Designing a minibinder for a Pantoea ANR family transcriptional regulator

Target sequence: MAKINRNDRYYSVAESAARAERVGQYEQASKLWRKAIKLARKEINACWSAHRAELCNSIIRNGWS

Starting binder: SEEEKEREYKRIERVVKRIVKKYFPDLSEDALEFLPNMIFQETVVLGLAEKSTMLLFVSYLKGEGMDKKEAIKAFKEIMKELQ

In silico complex, binder last:
């Protein structure tokens, strides 16, 4: 437990979310950004991840505009 | 290197803060912390598409009560400066 680096997992998940966005998988990207929120050690990263997740949800609802 | 990334972050921070303050003088301190970090992470670390970064930038500023067209102008000026 103490050896699992939450911050390394954060950036791994964030990279996966970014890859999903690049291929247009916005539902998957939103899920991954929400997972990243839980892994963020810094408030600024949690906030950023939350905003990316909501943008992905907006794209799903309203299209890419 | 970590030193190179720190220099790039500081450069991005300077450019973003200067330009967003020019367009939005009353912008919150939270926004002034958020926006440079977001642009750095998305352009240097993750390599997201510029349009995707613009959409978050604009969406965030709209949530702060700022005008959409002015946010687009600010973003374009930022990206030109960072070239």

The structures and binding effects described here are all computed predictions, not measurements.

1. With the starting binder as the reference, what do the swaps E42K and L55K do? Binder E42 hydrogen-bonds to target W48 and forms a salt bridge with R52, while binder L55 rests against target L55 and W64. Predicted affinity is far lower, with no reliable binding pose. One lysine would face a like charge and the other a hydrophobic surface, so either could be responsible.

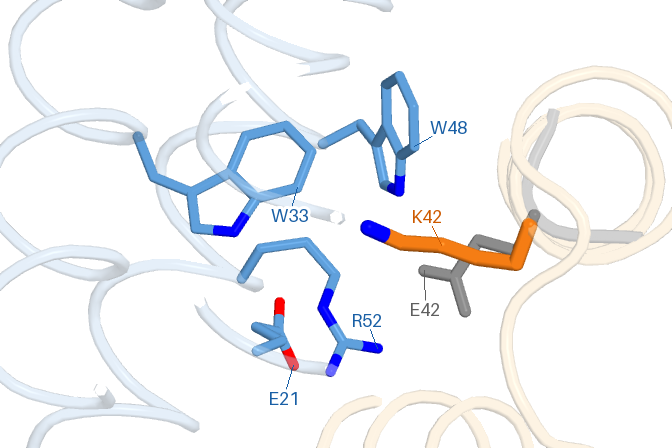
E42K laid onto the reference pose, with the old side chain gray, the new one orange and target E21, W33, W48 and R52 blue. The close-ups each come from a single predicted structure, whose polar contacts are dashed; the text counts only contacts that most of the models share.

2. How do F34I and L46A fare? Binder F34 lies against target C47, W48 and H51, and binder L46 against A14, E15, A18 and W48. The predicted loss is large, and the binder cannot be placed with confidence. Both swaps probably remove useful hydrophobic surface around W48.

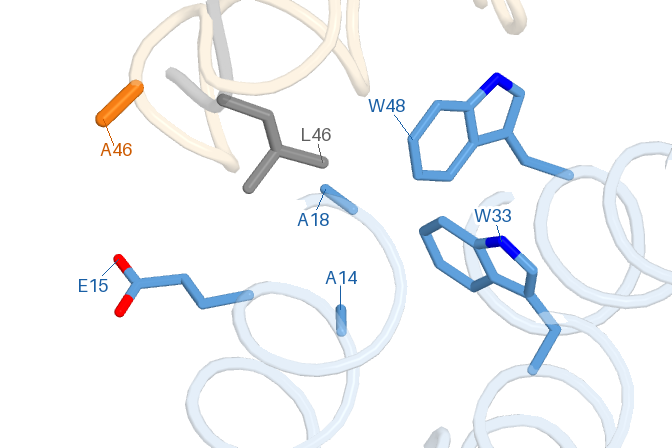
L46A near target A14, E15, A18 and W48.

3. What does E42D do to the binder glutamate that meets target W48 and R52? Predicted affinity is lower. Aspartate keeps the hydrogen bond and salt bridge but no longer packs against either residue. Binder L48 gains contact with target E21, while binder S52 loses its backbone hydrogen bond to R52. Glutamate's length seems to matter as well as its charge.

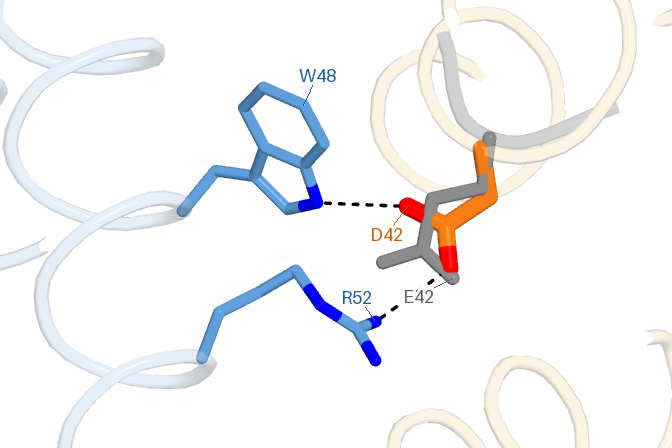
E42D beside target W48 and R52.

4. What about F34V, E42D and L46T together, at binder positions that all touch target W48? The result is a large predicted loss and an uncertain pose. E42D alone costs less, so the smaller side chains at 34 or 46 probably add to the damage.

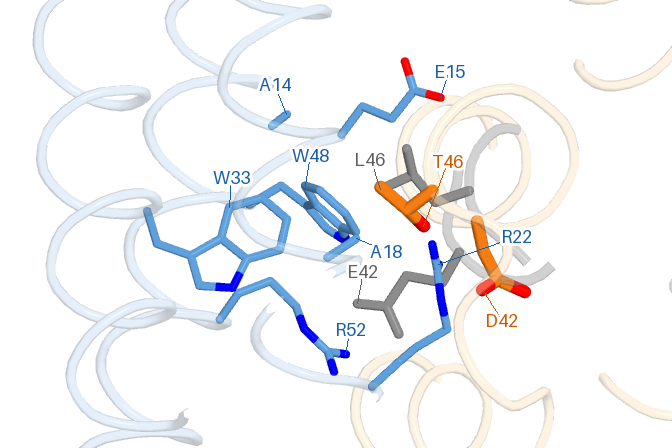
L46T and E42D near target A14, E15, A18, W48 and R52.

5. What follows from E33N and L55I, where binder E33 touches target I44 and binder L55 meets target L55 and W64? Predicted affinity falls steeply, leaving no dependable pose. Asparagine's shorter reach or isoleucine's branch near the backbone could spoil the fit.

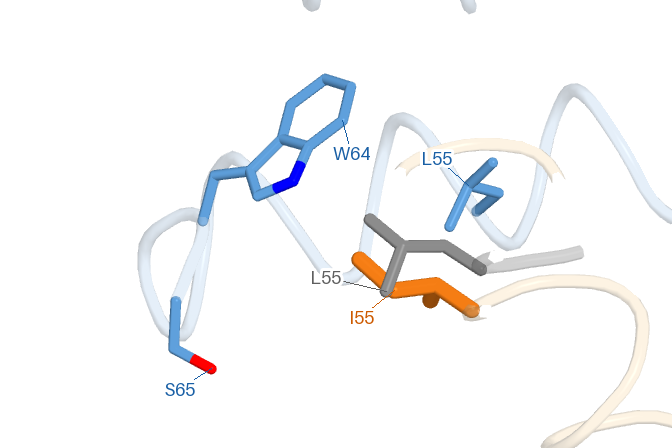
L55I beside target L55 and W64.

6. What does I78V do in the binder's fourth helix, where I78 has no steady contact with the target? Predicted affinity is higher, and this design becomes the reference. Valine makes no lasting contact either, so the interface contacts do not explain the gain.

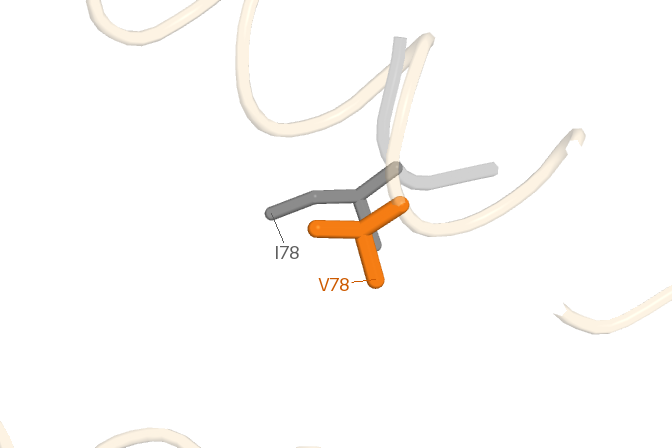
I78V, with no target residue near enough to draw.

7. How does F34L fare alone, replacing the binder ring that meets target C47, W48 and H51? It brings a large predicted loss, with no trustworthy pose. Leucine is also hydrophobic, which suggests that this patch needs the size or flat aromatic face of phenylalanine.

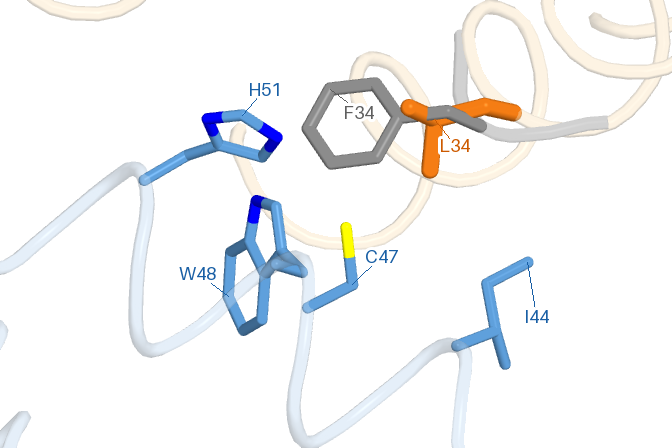
F34L near target I44, C47, W48 and H51.

8. What does L46M change in the binder's loop, where L46 now touches target E15 and W48? Predicted affinity is about the same, and the reference stays. Methionine keeps both contacts and adds A14, apparently serving as a comparable hydrophobic filler.

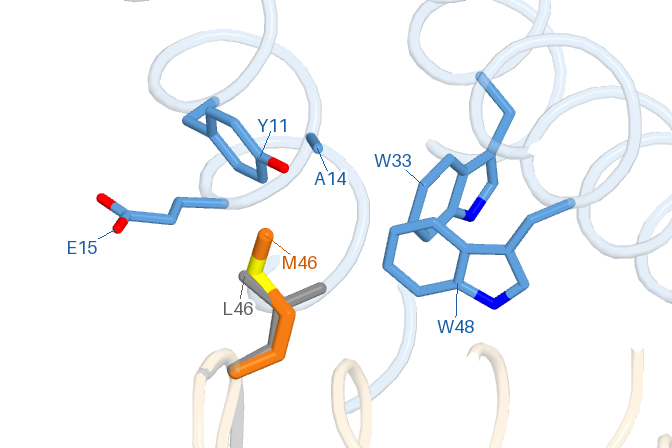
L46M near target A14, E15 and W48.

9. What happens with F34M and N37D? Binder F34 covers target C47, W48 and H51, and binder N37 touches I44. Predicted affinity is much lower, and the pose is unresolved. Losing the ring may be enough, as with F34L, though a new charge beside hydrophobic I44 could contribute.

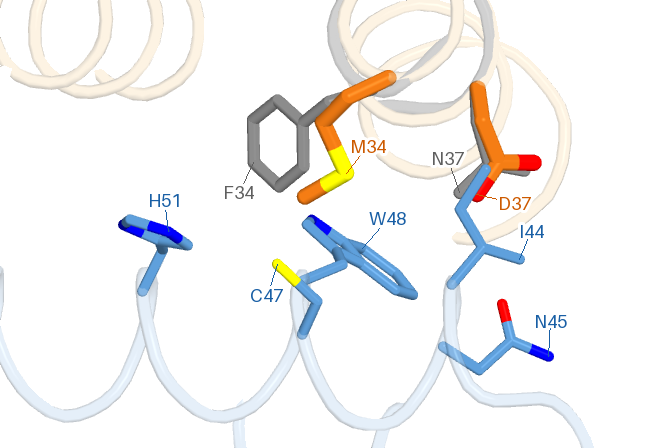
F34M and N37D laid onto the reference pose near target I44, C47, W48 and H51.

10. How do M38S and L46M do as a pair? Binder M38 only grazes target W48, while binder L46 contacts E15 and W48. There is a predicted gain, and both swaps enter the reference. S38 still just brushes W48, but M46 adds A14, A18 and a backbone hydrogen bond to R22. Binder L48 reaches target E21 and binder K51 hydrogen-bonds to the backbone of W64, while binder S52 loses its backbone bond to R52. Since L46M alone changes little, the smaller residue at 38 may help the loop settle.

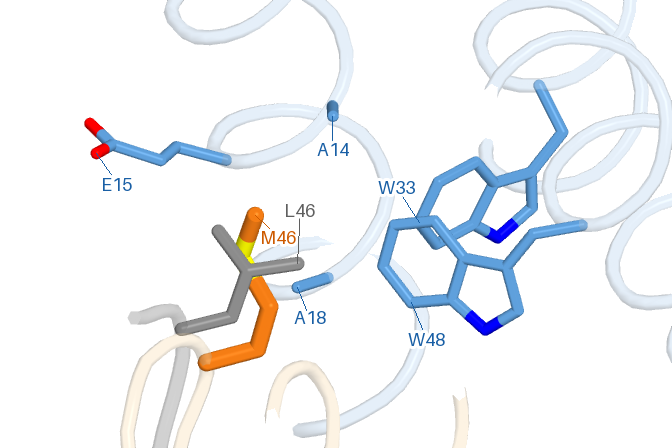
L46M near target A14, E15, A18 and W48.

11. What is the effect of S52Y? Binder S52 hydrogen-bonds to target E21 and R52 and touches W64. Predicted affinity drops sharply, and no convincing pose emerges. Tyrosine is probably too bulky for the space serine occupies.

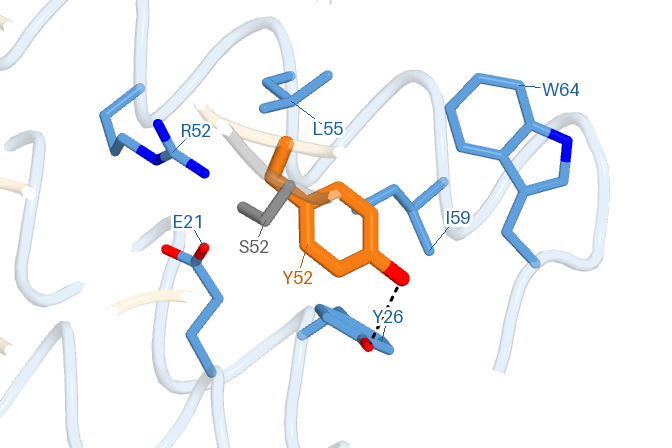
S52Y among target E21, R52, L55, I59 and W64.

12. And Q41M, where binder Q41 leans on target W48? Predicted affinity is essentially unchanged, so the reference keeps glutamine. Methionine retains W48 and adds Y11, suggesting that either long, uncharged side chain can serve here.

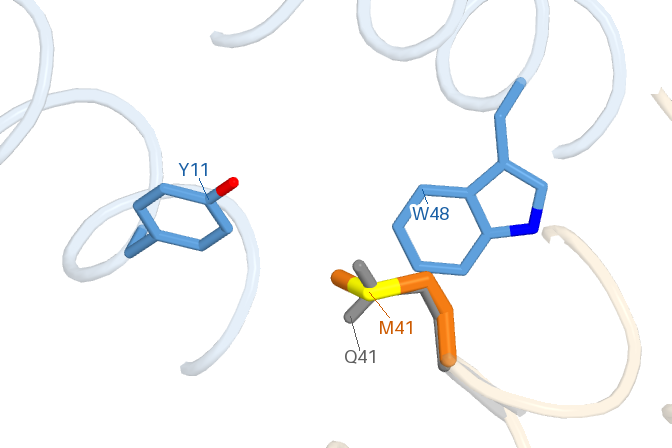
Q41M beside target Y11 and W48.

13. What comes of L56T and Y60T? Binder L56 contacts target H51 and R52, and binder Y60 also meets H51. The predicted loss is severe, with no clear placement of the binder. Removing the tyrosine ring from H51 is one plausible cause, and threonine's poor fit to helices is another.

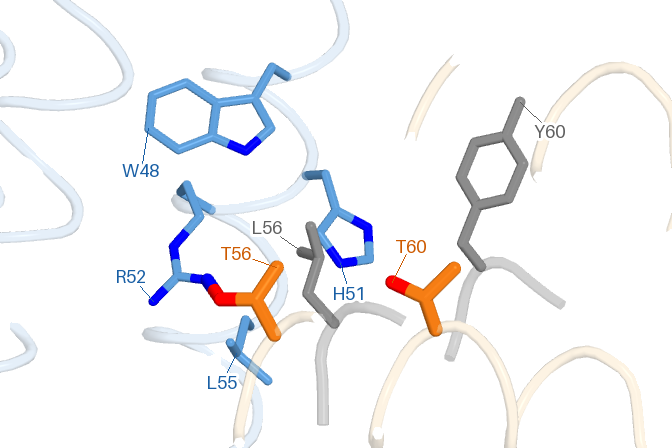
L56T and Y60T near target W48, H51, R52 and L55.

14. How do Q41L, L55V and Y60F combine? Binder Q41 touches target W48, binder L55 meets target L55 and W64, and binder Y60 meets H51. Predicted affinity is far lower, and the pose is in doubt. The swaps remove an amide, shorten a hydrophobic side chain and delete a hydroxyl, and their effects cannot be separated.

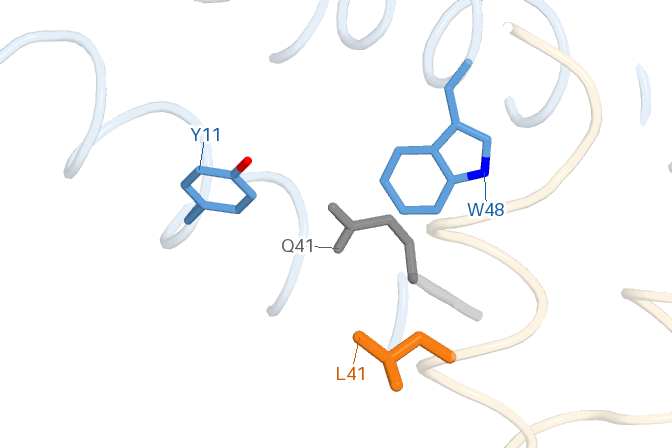
Q41L laid onto the reference pose beside target Y11 and W48.

15. What does N37M do where binder N37 touches target I44? It gives a predicted loss. Methionine keeps I44 and reaches W48, but binder K51 loses its hydrogen bond to the backbone of target W64. The longer side chain may shift the binder enough to disturb that bond.

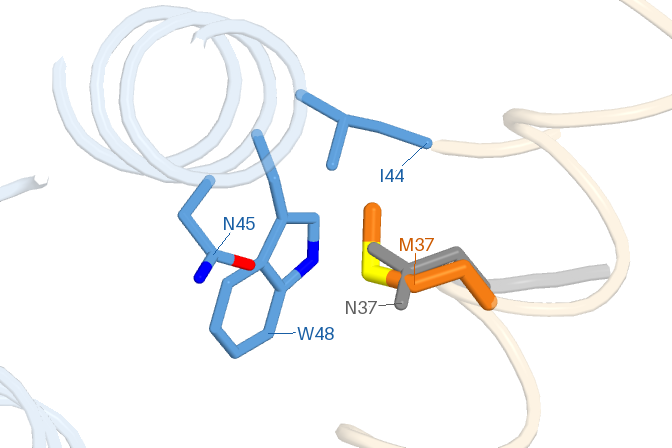
N37M near target I44, N45 and W48.

16. What about L55V with K68I? Binder L55 sits against target L55 and W64, while binder K68 scarcely reaches S65. Predicted affinity is lower. V55 keeps target L55 but loses W64, and I68 has no steady contact. The hydrogen bonds from binder K51 to target W64 and binder S52 to target E21 also disappear. Valine may be too short, although K68I could share the blame.

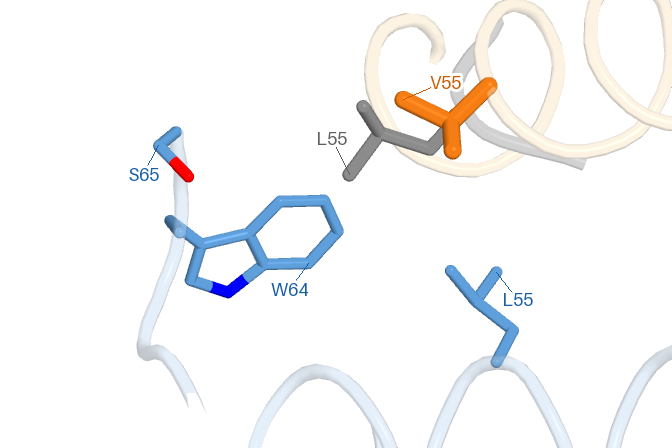
L55V beside target L55 and W64.

17. How do S38G, Q41K and Y60H fare? Binder S38 brushes target W48, binder Q41 rests on it, and binder Y60 touches H51. A large predicted loss follows, without a credible pose. Glycine could loosen the helix, lysine adds charge beside W48, and histidine offers H51 a smaller ring, so no single cause stands out.

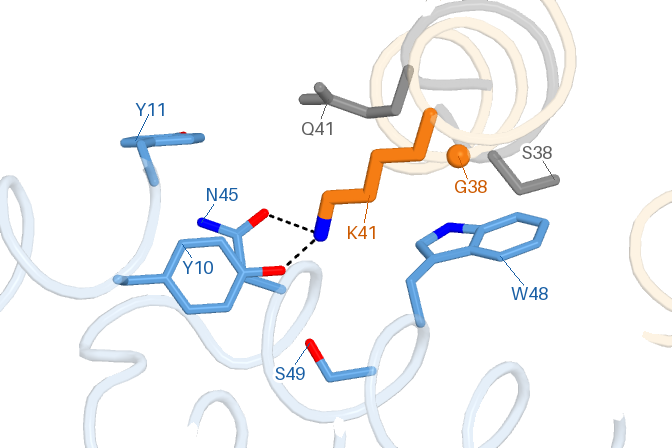
Q41K and S38G near target Y11, N45 and W48.

18. What happens with K51I, S52Y and Y60E? Binder K51 and S52 both touch target W64, with K51 hydrogen-bonding to its backbone and S52 to E21 and R52, while binder Y60 meets H51. Predicted affinity is much lower, with no settled pose. S52Y does as much alone, so this says little about the other swaps.

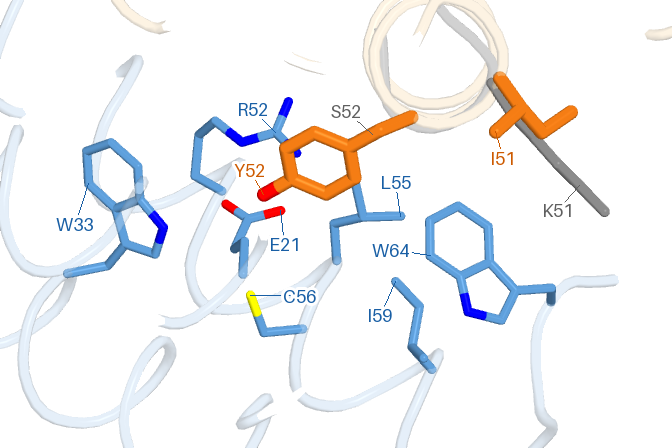
S52Y and K51I laid onto the reference pose near target E21, R52, I59 and W64.

19. What do G47P, K51R and L56G do together? Binder G47 grazes target R22, binder K51 touches and hydrogen-bonds to W64, and binder L56 lies against H51 and R52. Predicted affinity is higher, and all three swaps join the reference. P47 takes over the backbone hydrogen bond to target R22 from M46, G56 makes one to H51, and R51 touches W64 without the earlier bond. Binder M46 gains target Y11, and binder L55 gains I59. Binder S52 trades its bonds to E21 and R52 for a backbone bond to R52. Proline may steady the loop and glycine may let the helix approach more closely, but no swap can be credited alone.

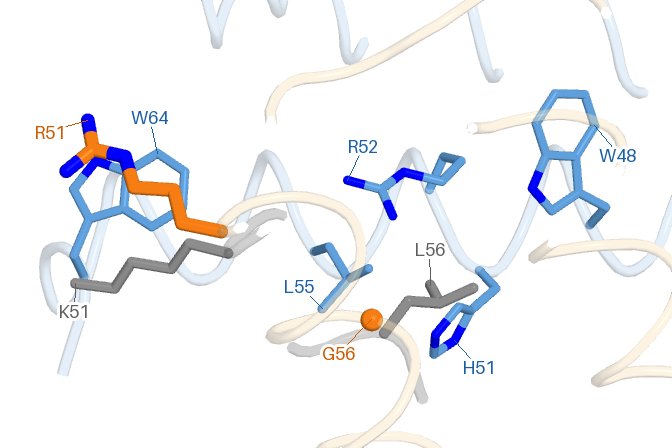
L56G and K51R near target H51, R52, L55 and W64.

The best design overall is design 19, which carries M38S, L46M, G47P, K51R, L56G and I78V. Its modelled interface is confident, and its predicted affinity is far higher than the starting binder's.

Final binder: SEEEKEREYKRIERVVKRIVKKYFPDLSEDALEFLPNSIFQETVVMPLAERSTMLGFVSYLKGEGMDKKEAIKAFKEVMKELQ

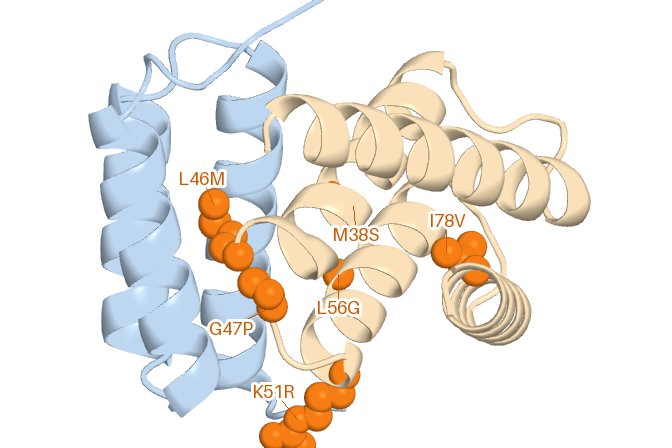
The whole final complex, with the target pale blue, the binder pale orange and side chains that differ from the start as orange spheres.

What does this target want from a binder? The predictions favor surrounding target W48 with phenylalanine at binder position 34, glutamate at 42 to pair with target R52, and methionine or leucine at 46. Glutamine or methionine suits 41, and asparagine does better than methionine at 37. On the binder's third helix, they favor a small serine at 52 and leucine at 55, facing target L55, I59 and W64. Tyrosine at 60 is worth keeping against target H51, though it is never changed alone. Binder S38, P47, R51 and G56 are supported only in combination, and V78 helps for no evident reason.

The predictions argue against a nonaromatic residue at binder position 34, a shorter acid at 42 and a bulky ring at 52. With less certainty, they also disfavor lysine at 42, small residues at 46, and lysine, isoleucine or valine at 55. Extra contacts alone do not ensure a predicted gain.